# Antibody mutations at the surface of a bacterial dehydratase

The target was a bacterial beta-hydroxyacyl-[acyl-carrier-protein] dehydratase subunit.

Target sequence: MNSGDTLTLELPKVTRSTLALYAGASGDHNPVHIDIDACTAVGIPDVFAHGMLSMAYLGRLLTNYVAQERIRSYNVRFSAITPVNSTPSCTGTVVKVENGLAHLDLTVTLPDGTVTLQGSAVVTAN

Starting antibody Fv, with heavy chain (HC) and light chain (LC) each numbered sequentially: VH: QVQLVQSGAEVKKPGASVKVSCKAFGYTFTNYVIHWVRQAPGQGLEWVGWIGPEYGRTNYAQKFQGRVTMTRDTSISTAYMELSRLRSDDTAVYYCARSLGYAGTLDIWGQGTMVTVSS VL: DIQMTQSPSSVSASVGDRVTIACRASESLGWRLNWYQQRPGKAPQLLIYAADVRPSGVPSRFSGSGSGTDFTLTINSLQPEDFATYYCQQNMLAPITFGGGTKLEIK

The predicted pose of the binder on its target:
């Protein structure tokens, strides 16, 4: 990996069916991801993706480019929710390579430019 | 180009109603919540409420409950705010704004509609 | 309701200066704090969201920081077009509330 290299992963639309399946698989049954009436009751207009689903997508971005054992650190911060029916895009950029380690900036964005996750990773450069 | 275009200025008497329109351009109207925010002359910003355009669900600040009605017409990508039983302290610029991520991160604002309530 | 307190209420500064505006919330917001710029006679514009995320098209001289209850907007190298009023806004809980504003005057 070299400074300036980019990693990309385009994701399919996050449908209501995707959220239902993820709720079942993850065990995170929070109604705000499933039930529009529960959302409205707390002032949220519709269901949205689990934060951990978006984190898993960024994890998949990394493992598409590097073996899992090369990942030394991986940190994320959630900066916006992912509305249902969004089409997220994952991007990574190698910002430096030092001492055999590549340092990456990571983002998840929606087509309108909304940044939903920001993160960083350190991987072995080879 | 993404934008929100509001109806023109209104002058009303106390006790009347006003209906302000907010037409969306350049994006899929049903994917974004519309918030309404007002600003009295020389004052700060005050949240009125939001409308979800796909199903027409609404949430109003308690101060306006019973006097405000938000609606939309998805066929023309337009949101509306109607405020009834107007008082002189309802004199303000009324803005519509599009929300990122449902929760009121307001990335695109209309130009504002001045509503003046005077006897 | 979550109360938002901005300070100072106004500030005068010269082109090229570094200006800092503070915002304090009555309850923890985590990172759910936005900043808006409002030029005279214009609608507000989103400047920063999620405490420190700069949307596309906002100049890099604008930065946000903080979490929880204490937040800061910083303008590095003030420009003439930065004459405006700045508002913080929480989007943690309805009713959505704004700070009282900080009027920035270029001297």

All complexes described here were modelled, so both the structures and the binding outcomes are predictions rather than measurements.

## The binding loops and the LC framework

Variant 1 changed L to Y at HC position 100, in CDR-H3, and Y to G at LC position 49, in the framework. Computed binding went down from the starting design, which served as the reference. Neither antibody could be placed reliably on the target, so no contact explained the drop.

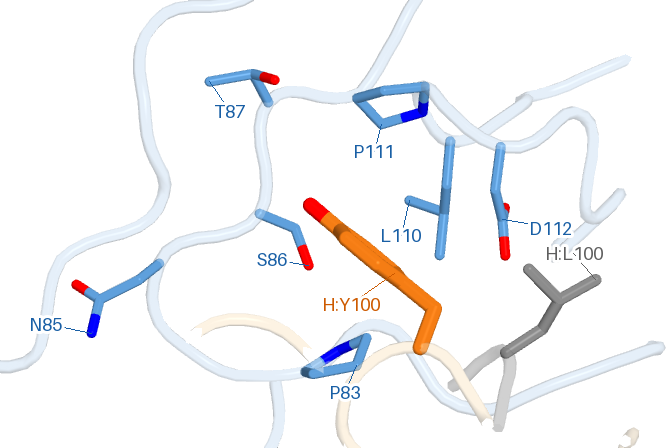
L to Y at HC position 100 near target P83 and D112, with the reference overlaid on the variant's pose (old side chain gray, new orange, target blue). The close-ups each come from a single predicted structure, whose polar contacts are dashed; the description keeps to bonds found in a majority of the models.

Variant 2, with Y to M at HC position 55 in CDR-H2 and R to S at HC position 98 in CDR-H3, was less likely to bind, by the model. It gave up an aromatic ring and a positive charge, and its placement remained uncertain.

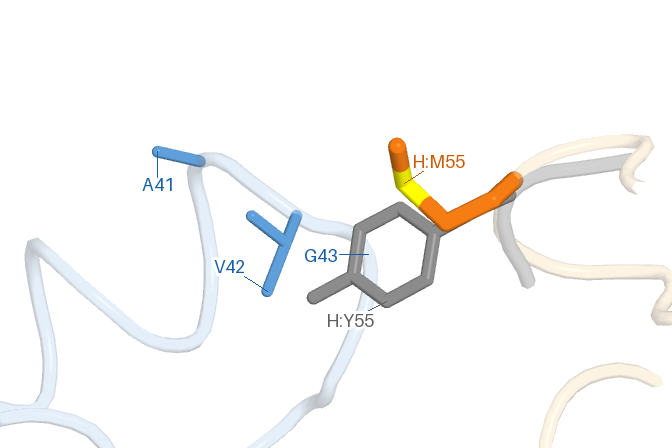
Y to M at HC position 55 near target A41, V42 and G43, with the reference overlaid on the variant's pose.

Variant 3 paired Y to R at HC position 55 with Y to F at HC position 102, in CDR-H3, and computed binding fell. Without a dependable pose, neither the added charge nor the missing hydroxyl could be tied to a contact.

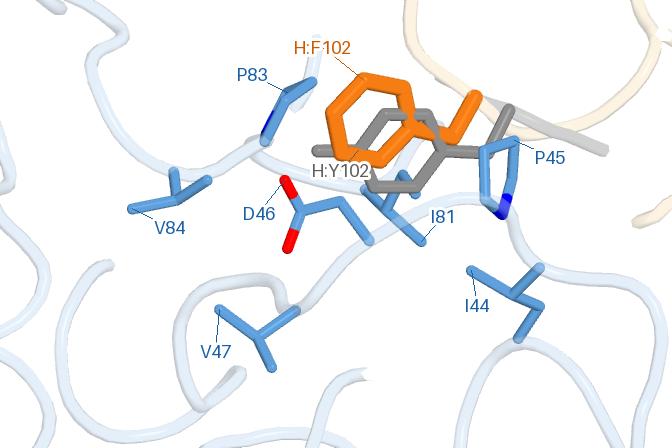
Y to F at HC position 102 near target P45, I81 and P83.

Variant 4 combined R to W at HC position 57 (CDR-H2), G to W at HC position 101 (CDR-H3) and A to D at LC position 50 (CDR-L2). The model rated it less likely to bind. Two bulky rings and an acid produced no well-defined complex.

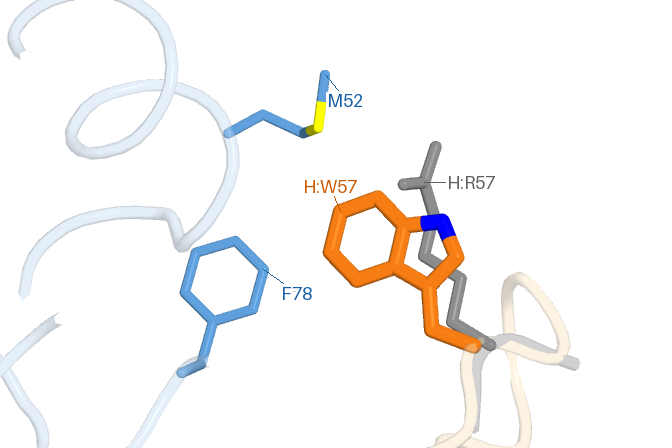
R to W at HC position 57 near target M52 and F78, with the reference overlaid on the variant's pose.

With R to L at HC position 98 and Y to R at LC position 49, variant 5 lowered computed binding. Its pose was also unresolved, and the starting design remained the reference.

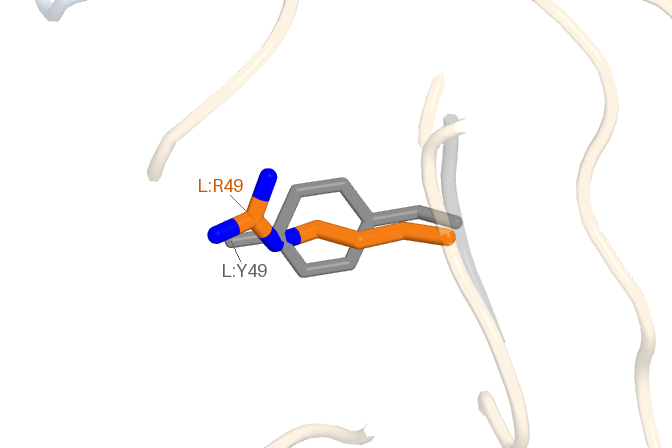
Y to R at LC position 49, with the reference overlaid on the variant's pose and no target residue close enough to draw.

## CDR-H3, CDR-L1 and their neighbours

Variant 6 changed A to D at HC position 103, in CDR-H3, and W to H at LC position 31, in CDR-L1. Computed binding went up, and it became the reference. The antibody now had a well-defined pose: HC D103 lay against target A80 and I81 and hydrogen-bonded to the I81 backbone, while LC H31 rested against target R77 and hydrogen-bonded to it. Aspartate can accept a bond from an exposed backbone amide, and neutral histidine can accept one from arginine. The old side chains offered no such acceptors, which may explain the gain, though neither mutation was tested alone.

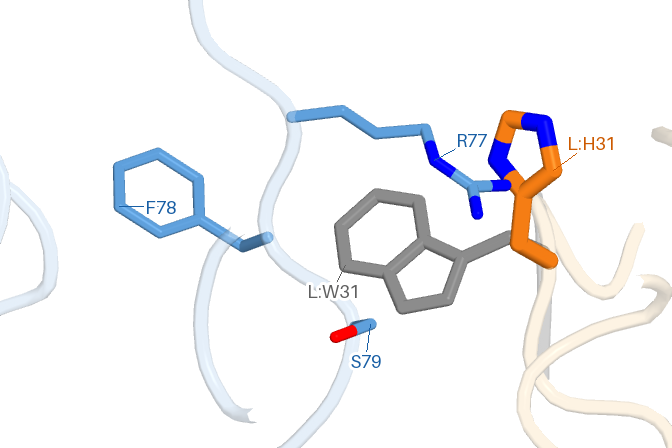
W to H at LC position 31 near target R77, F78 and S79.

Variant 7 carried Y to N at HC position 32 (CDR-H1), L to I at HC position 100 and Y to Q at HC position 102. Computed binding fell sharply, and the pose became uncertain. In the reference, HC Y32 had packed against and hydrogen-bonded to target D112, while HC L100 only grazed D112 and T114. HC Y102 had nestled among target I44, P45, D46, F48, I81 and P83. A flexible, polar glutamine probably suited this largely hydrophobic patch less well than a broad ring did.

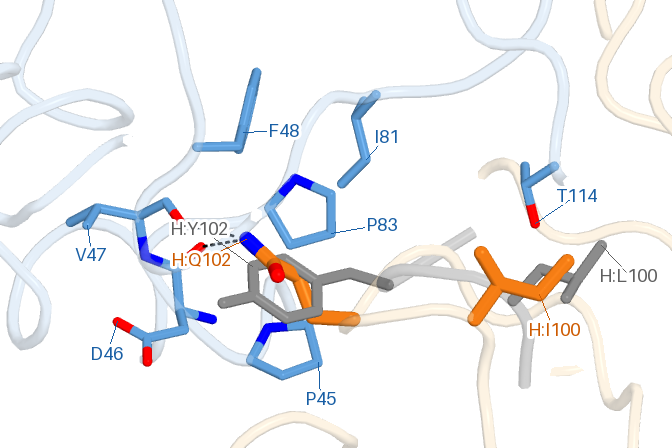
Y to Q at HC position 102 and L to I at HC position 100 near target F48, I81, P83 and T114.

Variant 8 changed R to L at HC position 57 and L to T at HC position 100, and was less likely to bind, by the model. HC R57 had lain against target I36, formed a salt bridge with D37 and hydrogen-bonded to T40. Leucine can make neither polar interaction, a plausible reason why no clear pose remained.

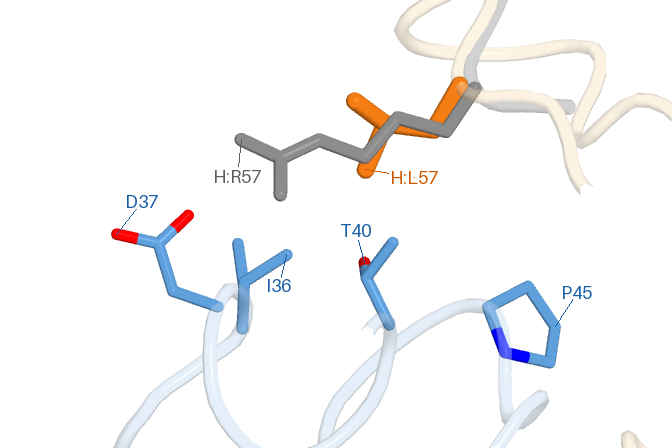
R to L at HC position 57 near target I36, D37 and T40.

In variant 9, Y to S at HC position 55 and N to G at LC position 91 (CDR-L3) left computed binding about unchanged, and the reference stood. HC S55 only brushed target I36, where tyrosine had packed, while HC L100 settled against target D112, perhaps compensating. LC position 91 made no consistent contact with either side chain.

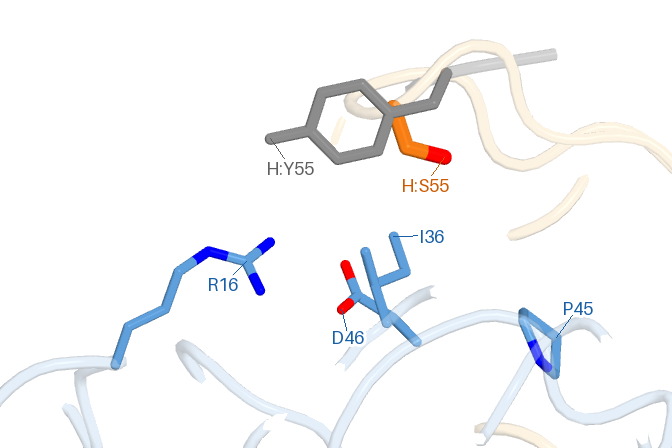
Y to S at HC position 55 near target R16, I36, P45 and D46.

Variant 10 joined Y to S at HC position 55 with Y to F at HC position 102 and H to F at LC position 31. Computed binding went down, leaving no reliable pose. Since the serine had been tolerated in variant 9, the phenylalanines were the likelier causes. One removed the HC Y102 hydroxyl, and the other could not replace the hydrogen bond from LC H31 to target R77.

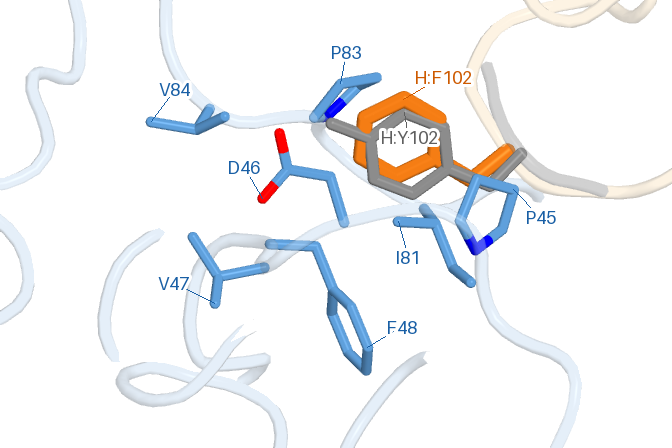
Y to F at HC position 102 near target D46, F48 and I81.

## CDR-H1 and the target loop from D112 to V115

Variant 11, with Y to D at HC position 32 and Y to A at LC position 49, was far less likely to bind, by the model. Its placement was unclear. The tyrosines had held the same target loop, HC Y32 at D112 and LC Y49 through a hydrogen bond to the V115 backbone. Removing both probably released that loop, and the new aspartate may also have repelled D112.

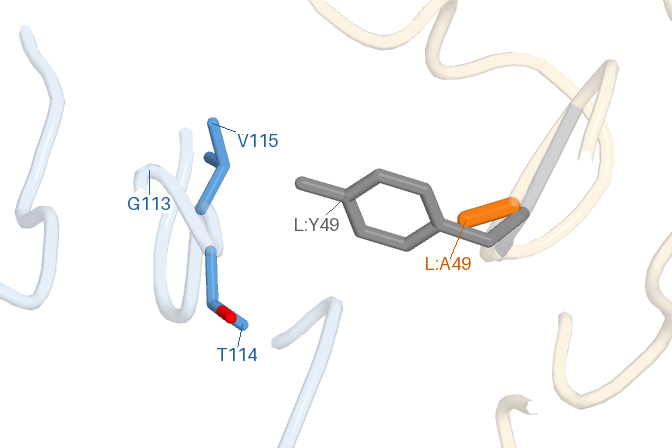
Y to A at LC position 49 near target G113, T114 and V115, with the variant overlaid on the reference pose.

Variant 12 changed Y to A at HC position 32, R to F at HC position 57 and V to L at LC position 53 (CDR-L2). Computed binding dropped steeply, and no dependable pose survived. Neither new HC side chain could reproduce the polar contacts to target D112, D37 and T40. LC V53 had packed against target V115, but the effect of leucine there could not be separated out.

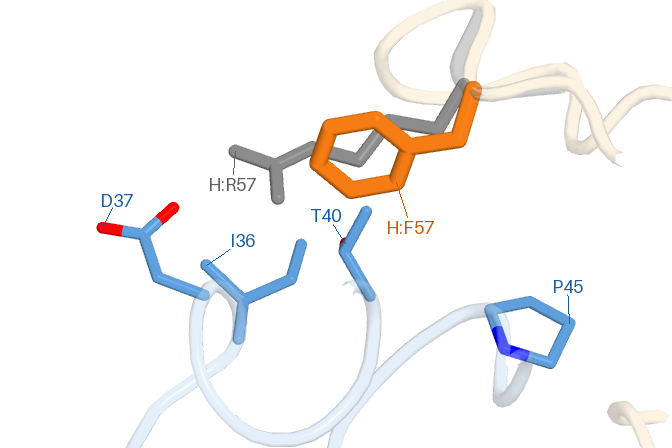
R to F at HC position 57 near target I36, D37 and T40, with the variant overlaid on the reference pose.

Variant 13 combined Y to G at HC position 32 with Y to F at HC position 102, and the model found it much less likely to bind. Its pose was uncertain, and glycine left no side chain to meet target D112. Every variant lacking HC Y32 had fallen far, suggesting that this contact mattered, although each carried other mutations too.

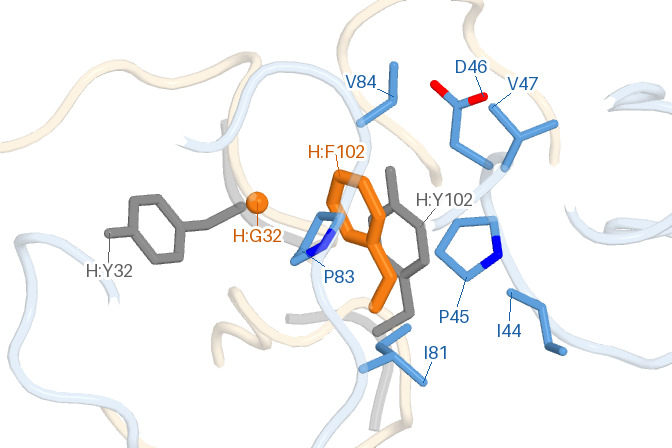
Y to F at HC position 102 and Y to G at HC position 32, with target P45, I81 and P83.

## The target surface around P45, R77 and I81

Variant 14 changed Y to P at HC position 102 and D to S at HC position 103. Computed binding went far down, with no settled pose. Proline removed the ring that had bridged two target loops and may have reshaped CDR-H3, while serine may have been too short to reach the target I81 backbone.

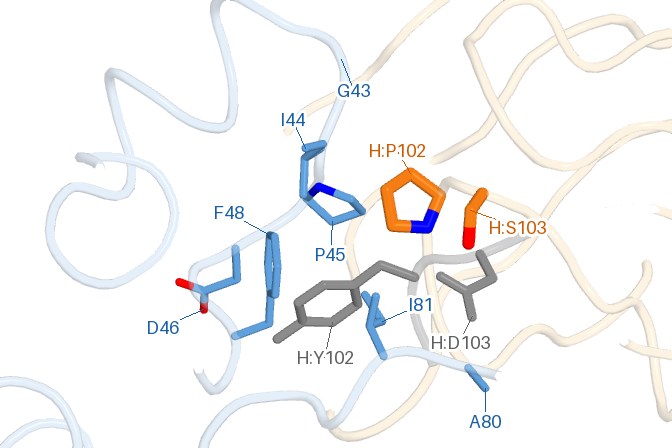
Y to P at HC position 102 and D to S at HC position 103 near target P45, F48 and I81, with the variant overlaid on the reference pose.

Variant 15, with H to W at LC position 31 and V to I at LC position 53, was more likely to bind, by the model, and became the reference. LC I53 kept the contact with target V115 and, being one carbon larger, also reached Q118. LC W31 only skimmed target R77, losing the hydrogen bond. The added packing was thus the likelier source of the gain, and histidine was evidently not essential for a defined pose.

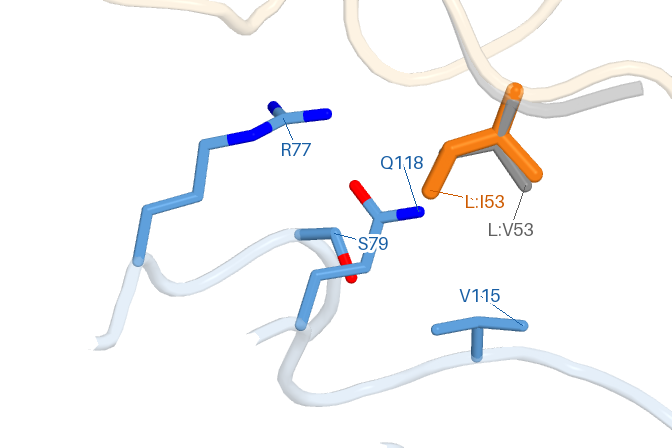
V to I at LC position 53 near target V115 and Q118.

In variant 16, Y to N at HC position 102 and D to H at HC position 103 sent computed binding sharply down and left the pose unresolved. A small amide probably could not cover the patch around target F48 and P83, and histidine may have fitted poorly where aspartate had met the I81 backbone.

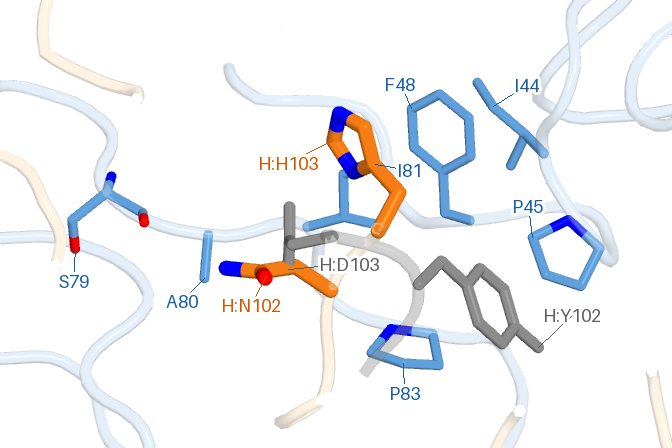
Y to N at HC position 102 and D to H at HC position 103 near target F48, A80 and I81, with the variant overlaid on the reference pose.

Variant 17 changed G to Y at HC position 52 (CDR-H2), W to H at LC position 31 and R to K at LC position 32 (CDR-L1). Computed binding rose greatly, making it the reference. Where glycine had made no lasting contact, HC Y52 packed against target P45 and D46, and nearby HC Y55 gained a hydrogen bond to target R16. LC H31 recovered its packing and hydrogen bond with target R77, though the LC A50 backbone lost its own bond to that arginine. LC position 32 had no consistent contact before or after. Aromatic rings pack well against proline, so HC Y52 plausibly contributed, but its share was not isolated.

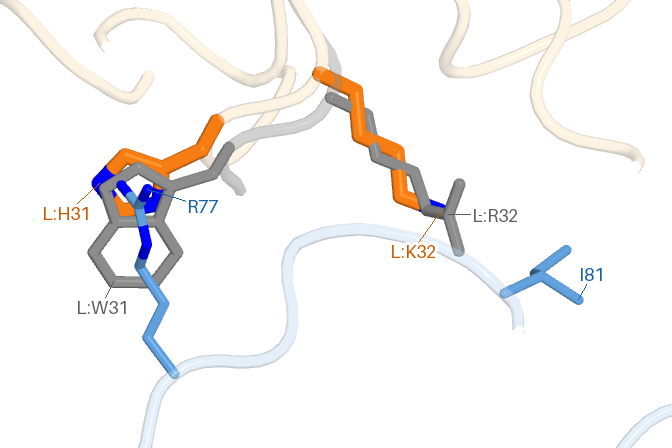
W to H at LC position 31 and R to K at LC position 32 near target R77 and I81.

## The whole interface

Variant 17 was the best design overall and, by the model, far more likely to bind than the start. It carried forward HC Y52 and D103, together with LC H31, K32 and I53.

Final sequence: VH: QVQLVQSGAEVKKPGASVKVSCKAFGYTFTNYVIHWVRQAPGQGLEWVGWIYPEYGRTNYAQKFQGRVTMTRDTSISTAYMELSRLRSDDTAVYYCARSLGYDGTLDIWGQGTMVTVSS VL: DIQMTQSPSSVSASVGDRVTIACRASESLGHKLNWYQQRPGKAPQLLIYAADIRPSGVPSRFSGSGSGTDFTLTINSLQPEDFATYYCQQNMLAPITFGGGTKLEIK

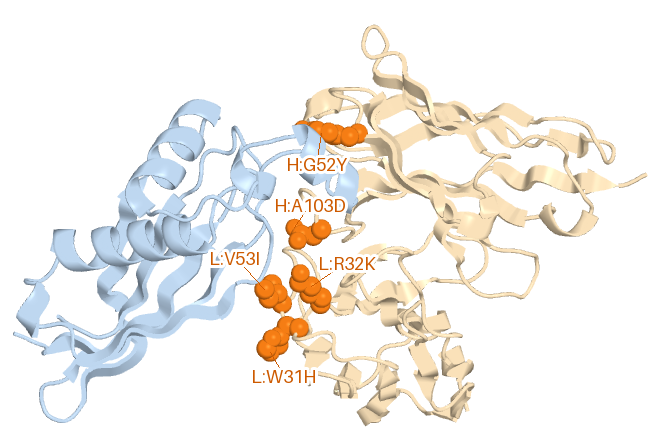
The final complex, with the target pale blue, the antibody pale orange and side chains that differ from the start as orange spheres.

The predictions favored aromatic cover for the target loop around P45, supplied by HC W50, Y52 and Y102 with help from HC V33, and with HC Y102 also reaching target I81 and P83. Around that core they favored matched polar partners: aspartate at HC position 103 for the target I81 backbone, histidine at LC position 31 and aspartate at LC position 52 for target R77, and arginine at HC position 57 for the target helix bearing I36 and T40. The target loop from D112 to V115 was served by tyrosines at HC position 32 and LC position 49, beside a branched hydrophobic isoleucine at LC position 53.

The predictions disfavored variants that replaced HC Y32, R57, Y102 or D103, or LC Y49, even when HC Y102 kept its ring as phenylalanine. Because mutations always came in groups, these preferences are inferences, but they point toward adding packing beside the core while preserving its rings and polar contacts.